Substitutions in a minibinder against an Oxalobacteraceae universal stress protein

The starting design was a 64-residue minibinder, modelled with one strand and one helix lying against a universal stress protein from Oxalobacteraceae. All structures and binding outcomes reported here were computed, and none was measured.

Target sequence: MSYKKILLPTDGSEIGSAAALAGIRFAAEQGAEAIGLFVAPPYEYATSDNLPDDVPTEEEYEASMRRKGKSYFAHLHDTAAGSGLKFTAVVTFAKSTPQAILDAAEENRCDLIFMGSHGRGGRNQALLGNVTLRVLTACRMPVLVHRTQARQNERATEE

Starting binder sequence: SPPPSSVLGLQLPFADGSEYELFLPKDNKNPQAEVDNVYATLVKMDKKIKKELKKDKDKDKDSQ

Co-folded model of the target and the binder:
Amino acid sequence: MSYKKILLPTDGSEIGSAAALAGIRFAAEQGAEAIGLFVAPPYEYATSDNLPDDVPTEEEYEASMRRKGKSYFAHLHDTAAGSGLKFTAVVTFAKSTPQAILDAAEENRCDLIFMGSHGRGGRNQALLGNVTLRVLTACRMPVLVHRTQARQNERATEE
Amino acid sequence: SPPPSSVLGLQLPFADGSEYELFLPKDNKNPQAEVDNVYATLVKMDKKIKKELKKDKDKDKDSQ
Repeated sequence: MSYKKILLPTDGSEIGSAAALAGIRFAAEQGAEAIGLFVAPPYEYATSDNLPDDVPTEEEYEASMRRKGKSYFAHLHDTAAGSGLKFTAVVTFAKSTPQAILDAAEENRCDLIFMGSHGRGGRNQALLGNVTLRVLTACRMPVLVHRTQARQNERATEE
Repeated sequence: SPPPSSVLGLQLPFADGSEYELFLPKDNKNPQAEVDNVYATLVKMDKKIKKELKKDKDKDKDSQ
């Protein structure tokens, strides 16, 4: 049995990006397609009378988020091209990241979700992050979770 | 409904320090087949990673 289409959520963090890269390699070994997913918050700058002068339009905000997603997907595209893997990158806007992951998996007819144990602020424990736990609680398909074993050094900080 | 159950936690020493855990829905009708497929694939990945790491080490030693 081989998976046919694998969803790879990423949030651009070191942990999330490492998981997505491992997912590309996994998909290539399976002969599957891969769909990268970045979930951005929806545009919510509409207010009454106190709107700052520099507030982006919805179009400007969404373009900014799509550029961020493109940055996150760049290395995945390169790796996928080297292996001949069909890789499609998707940016979606939603308030609930776990629900957006589940919805994308169903809408794209994925048969596996491949994701990191944590997003931003990962921990050096066996615990799972909130997004991953909520996906696992509601998911009706297999989920393969990736983490870095034993983190032999302190967690890297890049911010 | 209850959370999915972990059915495969890999203790293999992966060359890149990766660990993997497979979660299956409780109504999965053939969990062993899923486990076998995932395990075999991860072993293939690890073999390729080991080959790439060995090539990189040989290049680094030659450069030094």

The binder's second strand paired with the target's last strand, with Gly17, Glu19, Glu21 and Phe23 making backbone hydrogen bonds to target Gln149, Arg147, Val145 and Val143, respectively. Binder Tyr20, Leu22, Phe23, Leu24 and Pro25 packed along this edge. The binder's helix, from Glu34 to Lys48, covered the target's N-terminus and the helical face around Phe26. Each candidate was built from and compared with the reference, the best design at that point, and its substitutions were carried forward only where stated.

(1) Under Glu34Asp/Val38Arg/Lys44Leu, predicted affinity fell steeply, and no reliable pose was obtained. In the reference, binder Val38 nestled among target Tyr3, Phe26 and Leu144, Glu34 hydrogen-bonded to Tyr3, and Lys44 only grazed Glu29. A long, charged arginine in valine's hydrophobic site was the likeliest cause, although it was not tested alone.

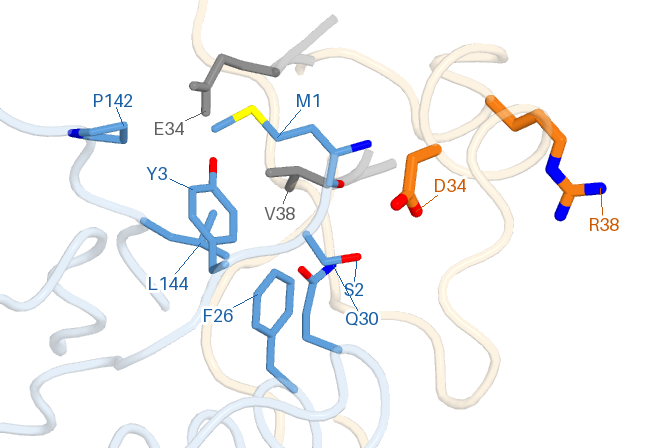
Val38Arg and Glu34Asp overlaid on the earlier pose near target Tyr3, Phe26 and Leu144, with old side chains gray, new ones orange and target residues blue. The close-ups each come from a single predicted structure, whose polar contacts are dashed; the description keeps to bonds found in a majority of the models.

(2) According to the prediction, Pro4Trp/Gly17Ser/Met45Ile bound about as well as the reference. Binder Trp4 traded proline's contact with target Thr137 for packing and a backbone hydrogen bond at Leu136. Ser17 kept the main-chain bond to Gln149, and Ile45 covered Arg25, Phe26 and Glu29 as methionine had, suggesting that either hydrophobic shape suited that surface.

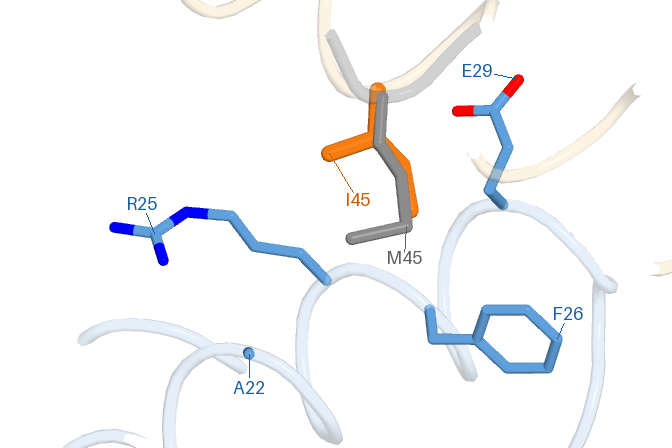
Met45Ile beside target Arg25, Phe26 and Glu29.

(3) The Pro4Ile/Met45Gln candidate was predicted to be neither stronger nor weaker. In the binder's N-terminal loop, Ile4 touched target Leu136 instead of Thr137. On the helix, Gln45 retained Arg25 and Phe26 but lost Glu29. Tolerance of a polar amide suggested that position 45 lay at the rim of the hydrophobic patch.

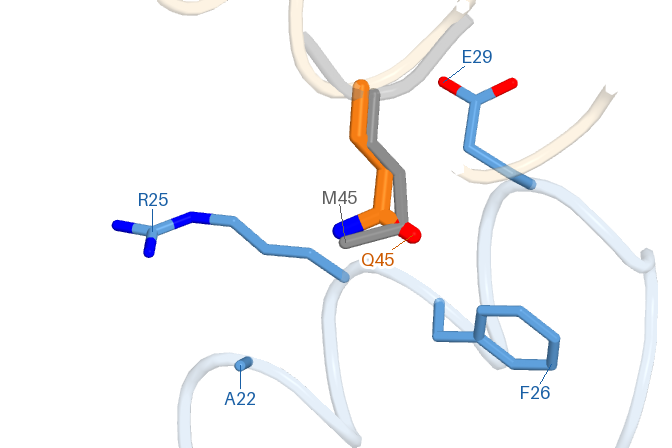
Met45Gln with target Arg25, Phe26 and Glu29.

(4) With Glu19Ile/Thr41Ser/Met45Ile, computed affinity stayed about level. Binder Ile19 preserved the backbone bond to target Arg147 and added packing against Arg147 and Gln149. The smaller Ser41 lost packing on Glu29 and Gln30, but still touched Phe26 and hydrogen-bonded to Gln30, while Ile45 kept methionine's partners. Small gains and losses may have cancelled.

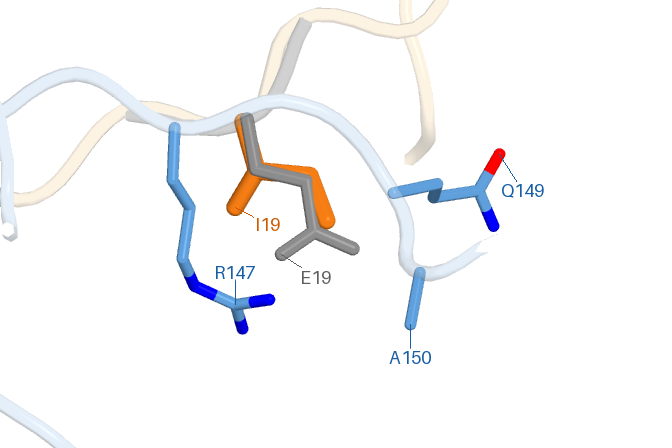
Glu19Ile next to target Arg147 and Gln149.

(5) Leu22Asn/Phe23Leu was predicted to bind far worse than the reference and could not be placed with confidence. Binder Leu22 had rested on target Leu144, and Phe23 on Leu136 and Val145. Making one polar and the other smaller probably weakened the hydrophobic contact supporting the paired strands, though their separate effects were unresolved.

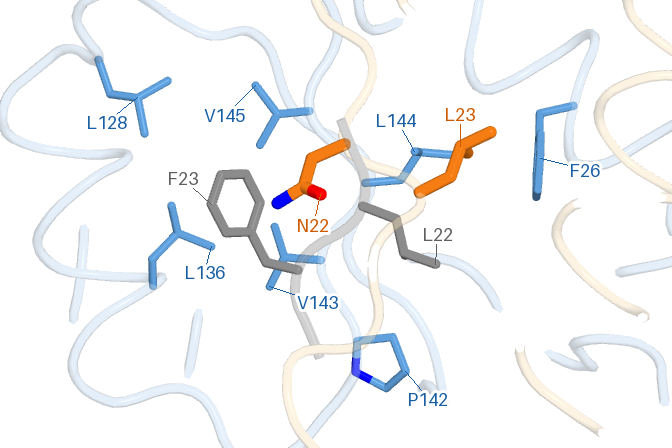
Phe23Leu and Leu22Asn overlaid on the earlier pose near target Leu136, Leu144 and Val145.

(6) Glu34Gln/Val38Thr/Lys48Leu was a comparable binder in the model. Binder Gln34 kept the hydrogen bond to target Tyr3 and added one to the Met1 backbone. Thr38, close to valine in size and branching, still packed on Phe26 and Leu144 and now hydrogen-bonded to Tyr3. Leu48 touched Glu29 without lysine's salt bridge, so that charge pair appeared dispensable here.

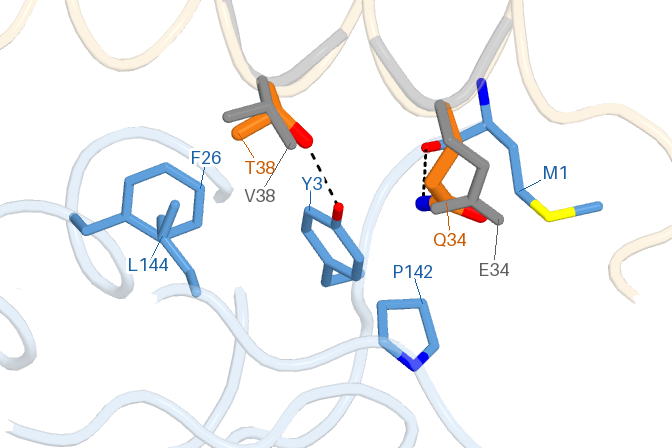
Glu34Gln and Val38Thr among target Met1, Tyr3, Phe26 and Leu144.

(7) Under Pro4Glu/Glu19Lys/Leu22Ile, predicted affinity hardly moved. Binder Glu4 made no lasting contact, while Ile22 took over leucine's packing on target Leu144. Despite the charge reversal, Lys19 kept the backbone bond to Arg147 and lay against Arg147 and Gln149, consistent with a position that contributed mainly through its main chain. Binder Glu52 gained a salt bridge to Arg25, with no net benefit.

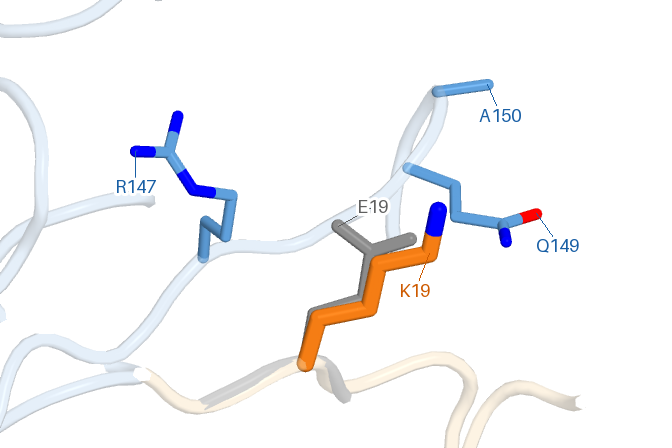
Glu19Lys alongside target Arg147 and Gln149.

(8) The prediction put Leu12Ile/Glu21Asp on a par with the reference. Position 12, on the binder's first strand, had no persistent target contact with either residue. Asp21 retained both the backbone bond to target Val145 and the salt bridge to Arg147, which binder Glu19 now joined. The shorter acid evidently still reached its partner.

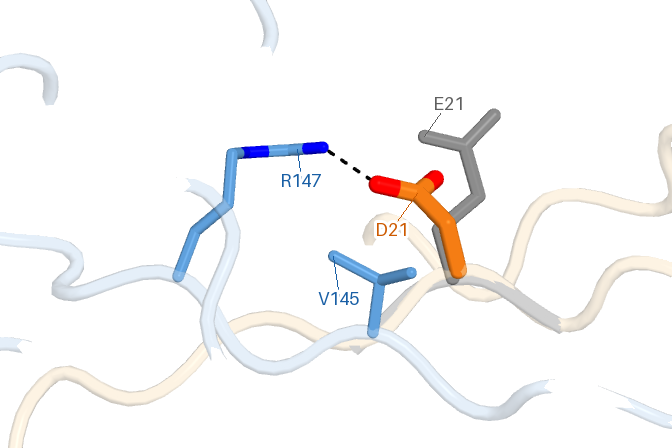
Glu21Asp with target Val145 and Arg147.

(9) Ser6Arg/Glu19Ile/Glu34Asp was predicted to be the stronger binder, and all three substitutions were carried into a new reference. Binder Arg6 packed on target Leu136, where serine had made no lasting contact. Ile19 added packing on Arg147, and Asp34 kept the Tyr3 hydrogen bond but lost glutamate's packing. Elsewhere, binder Tyr20 exchanged Leu144 for Ala22, and Ser18 lost its hydrogen bond to His146. Because Glu19Ile had appeared in a neutral candidate, the longer reach of Arg6 was a plausible, unproven source of the gain.

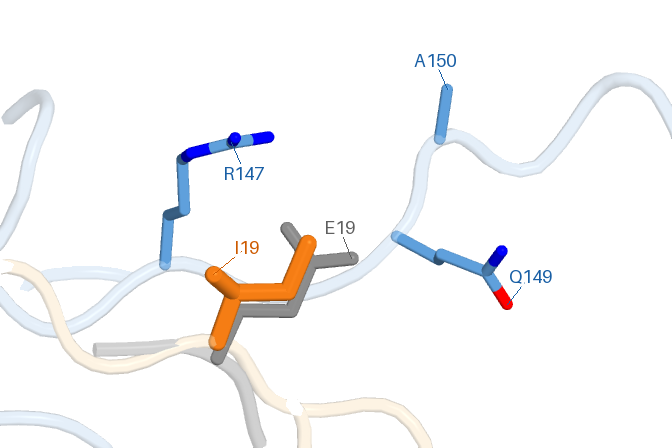
Glu19Ile against target Arg147, near Gln149.

(10) With Leu24Glu/Asn37Phe/Leu42Val, modelled affinity dropped sharply. Binder Glu24 and Val42 still touched target Pro142 and Phe26, respectively, but offered a charge and a shorter side chain to nonpolar partners. Phe37 lay on Met1 and Ser2 and could not make asparagine's hydrogen bond to Gln30. The binder's Glu21 salt bridge and Asp34 hydrogen bond also disappeared, suggesting a disturbance across the interface.

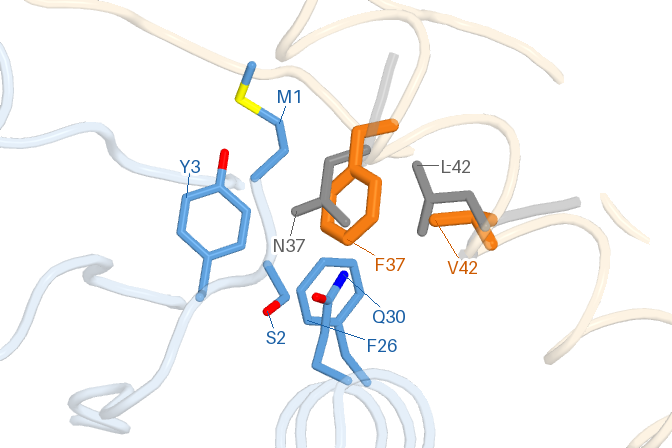
Asn37Phe and Leu42Val near target Met1, Ser2, Phe26 and Gln30.

(11) According to the prediction, Ser18Lys/Thr41Val/Leu42Thr bound less well than the reference. Binder Lys18 stayed on target His146 and added a hydrogen bond to Thr148. Val41, however, lacked the hydroxyl that had bonded to Gln30, and Thr42 presented less hydrophobic surface to Phe26. Either helix change could have outweighed the new bond.

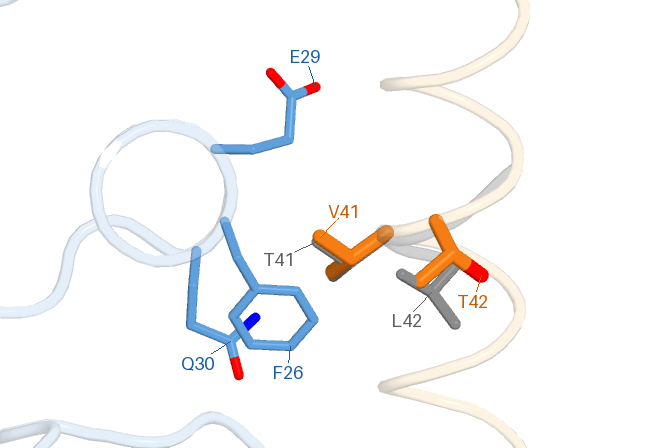
Thr41Val and Leu42Thr facing target Phe26, Glu29 and Gln30.

(12) Pro3Ala/Glu21Leu/Leu22Met was computed to be the weaker binder. Binder Leu21 kept the backbone bond to target Val145 and reached Leu127, but gave up the salt bridge to Arg147. Met22 only brushed Leu144 and its neighbors, where leucine had packed, and Ala3 made marginal contact with Thr137. The lost charge pair and looser fit were both plausible causes.

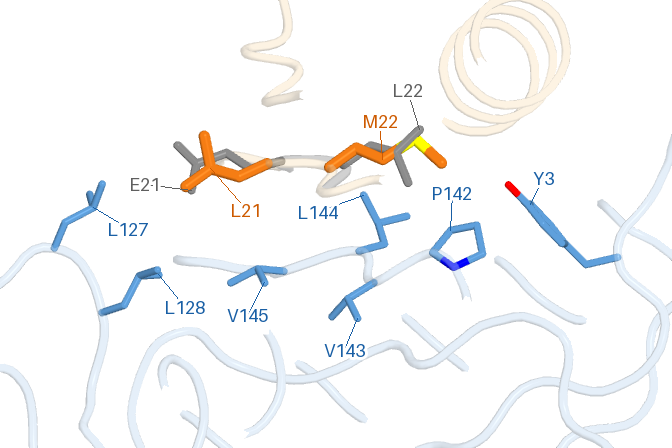
Glu21Leu and Leu22Met near target Leu127, Leu144 and Val145.

(13) Under Leu24Ile/Val38Leu, predicted affinity declined markedly. Binder Ile24 lost leucine's contact with target Pro142, and Leu38 kept Tyr3 and Phe26 but no longer packed on Leu144. Both substitutions preserved hydrophobicity, so side-chain shape seemed to matter at one or both sites. At position 38, this agreed with the earlier tolerance of threonine, which branches like valine.

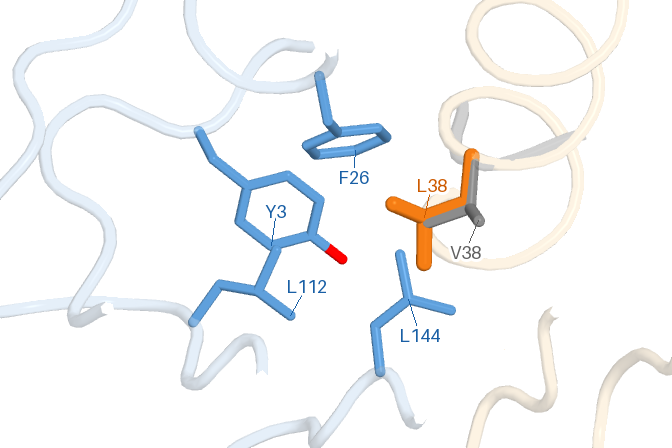
Val38Leu among target Tyr3, Phe26 and Leu144.

(14) Ser5Asn/Pro25Asp was predicted to bind better than the reference and replaced it, adding both substitutions to the earlier three. Unlike serine, binder Asn5 engaged the target, hydrogen-bonding to the backbone of Leu136 and Thr137 at the end of a helix. Asp25 gave up proline's packing on Met141 and Pro142 but formed a salt bridge with Arg140. Binder Pro3 also settled on Leu133 and Leu136, and Arg6 bonded to the Cys139 backbone. A better anchored N-terminal loop and the new charge pair may both have contributed.

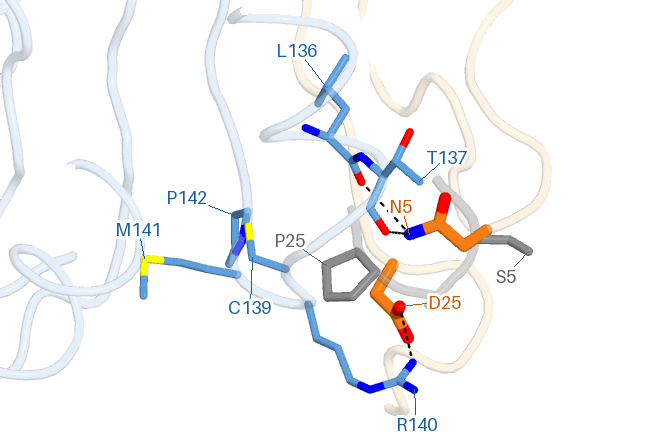
Pro25Asp and Ser5Asn beside target Leu136, Thr137 and Arg140.

(15) Tyr20His/Glu21Gln/Lys44Tyr was a much weaker binder in the model, with no dependable pose. Binder Tyr20 had packed against target Ala22, Phe114 and His146, and Glu21 had paired with Arg147, whereas Lys44 was peripheral. A smaller, more polar ring and a neutral amide probably undermined adjacent anchors on the strand.

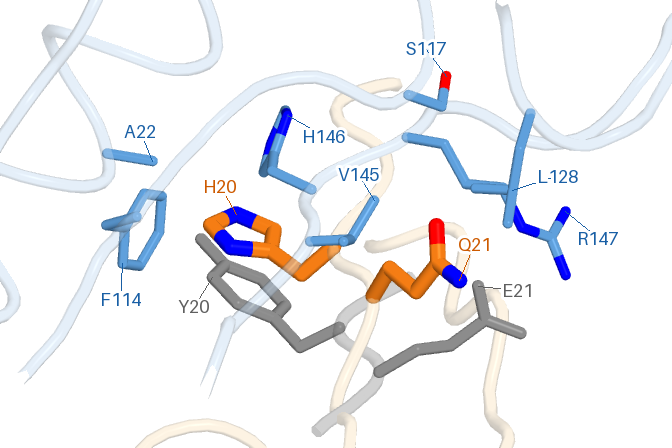
Tyr20His and Glu21Gln overlaid on the earlier pose near target Phe114, His146 and Arg147.

(16) With Leu24Phe/Asp25Leu, computed affinity decreased. Binder Phe24 did not maintain leucine's contact with target Pro142, and Leu25 touched Arg140 without a salt bridge. Binder Asn5 also lost its bond to the Leu136 backbone. Extra hydrophobic bulk apparently could not replace the fit and charge pairing at this loop.

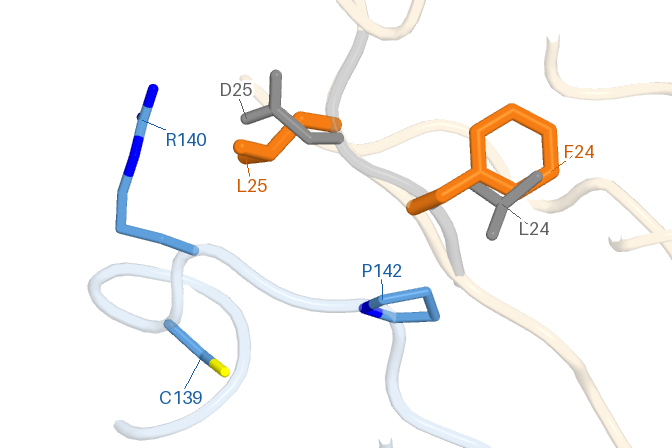
Asp25Leu and Leu24Phe near target Arg140 and Pro142.

(17) The prediction placed Asn5Tyr/Asp34Trp far below the reference in binding. Binder Tyr5 packed on target Leu136 but lacked asparagine's backbone hydrogen bonds, and Pro3 came away from Leu133, Leu136 and Thr137. Trp34 lay on Met1 and Tyr3 without bonding to Tyr3. Both sites had exchanged a directed polar interaction for aromatic packing, which seemed a poor trade.

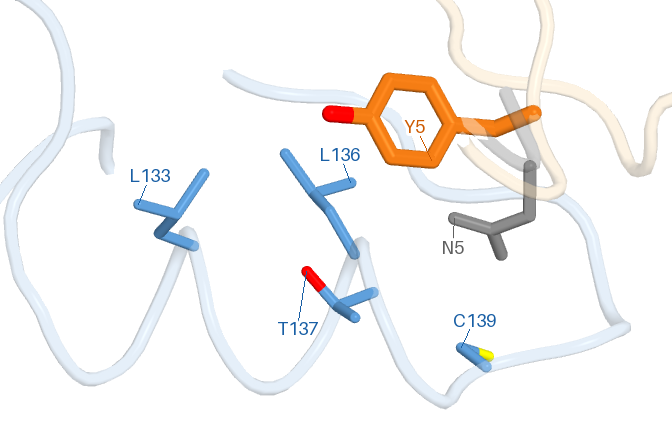
Asn5Tyr near target Leu133, Leu136 and Thr137.

(18) Gly17Arg/Phe23Leu/Lys48Tyr was predicted to be far weaker and yielded no trustworthy pose. Binder Gly17 had bonded to the target Gln149 backbone, and Lys48 had paired with Glu29, but both positions had tolerated other residues. Phe23Leu was shared with candidate 5, which pointed to the ring's packing on Leu136 and Val145 without isolating its role.

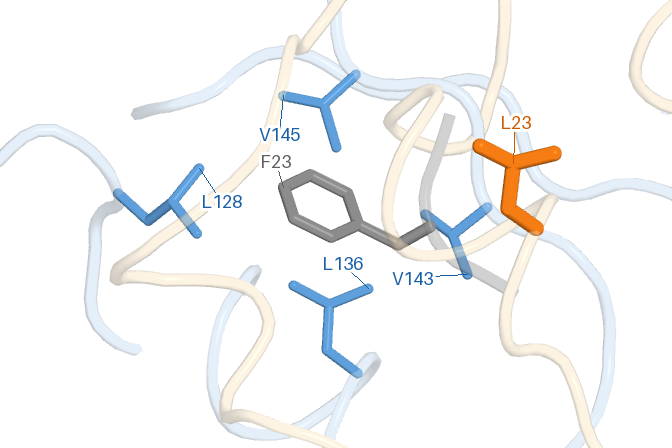
Phe23Leu overlaid on the earlier pose near target Leu136 and Val145.

(19) Under Tyr20Arg/Asp25Glu/Lys44Arg, predicted affinity fell greatly, and the pose became uncertain. The changes at binder positions 25 and 44, near target Arg140 and Glu29, conserved charge. Arg20 instead brought a positive charge to the largely nonpolar site that tyrosine had filled beside Ala22 and Phe114. It was the likeliest culprit, in line with candidate 15.

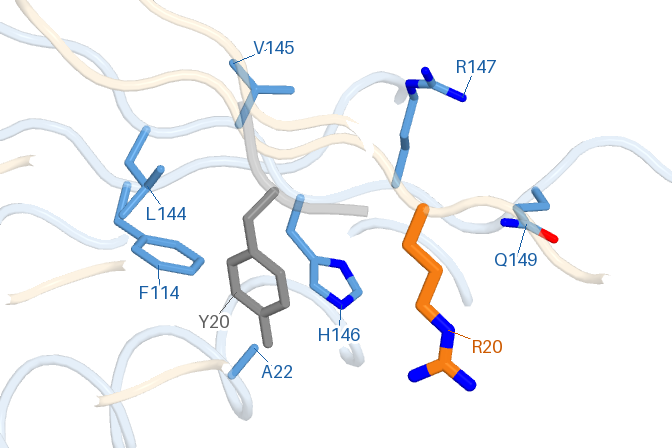
Tyr20Arg overlaid on the earlier pose near target Ala22, Phe114 and His146.

The best design overall was candidate 14, which carried Ser5Asn/Ser6Arg/Glu19Ile/Pro25Asp/Glu34Asp. Its interface was modelled with confidence, and it was predicted to bind far better than the starting design.

Final binder sequence: SPPPNRVLGLQLPFADGSIYELFLDKDNKNPQADVDNVYATLVKMDKKIKKELKKDKDKDKDSQ

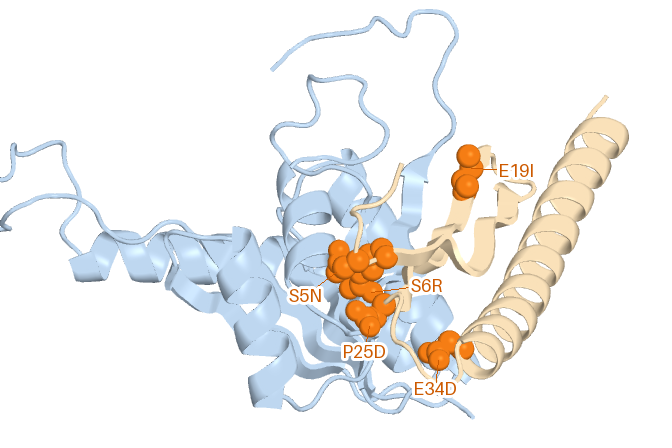
The whole final complex, with the target pale blue, the binder pale orange and side chains that differ from the start shown as orange spheres.

Although substitutions were never tested singly, the predictions favored a binder strand paired with target Val143 to Gln149 and supported by closely fitting side chains. On the binder, these were Tyr20 against target Phe114, leucine or isoleucine at 22 against Leu144, Phe23 against Leu136 and Val145, and Leu24 against Pro142. On the helix, they favored valine or threonine at 38 and leucine at 42, both meeting target Phe26.

Around this core, the favored binder residues were polar: an acid at 21 for target Arg147, aspartate at 25 for Arg140, a hydrogen-bonding residue at 34 for Tyr3, and Asn37 and a hydroxyl at 41 for Gln30. Binder Asn5 and Arg6 added bonds to the target backbone from Leu136 to Met141. Positions 4, 19 and 45 accepted varied side chains. The predictions argued against putting charges into the hydrophobic sites, shrinking Phe23 or Leu42, reshaping Leu24 or enlarging Val38, and replacing hydrogen bonds or the strand's salt bridges with hydrophobic bulk.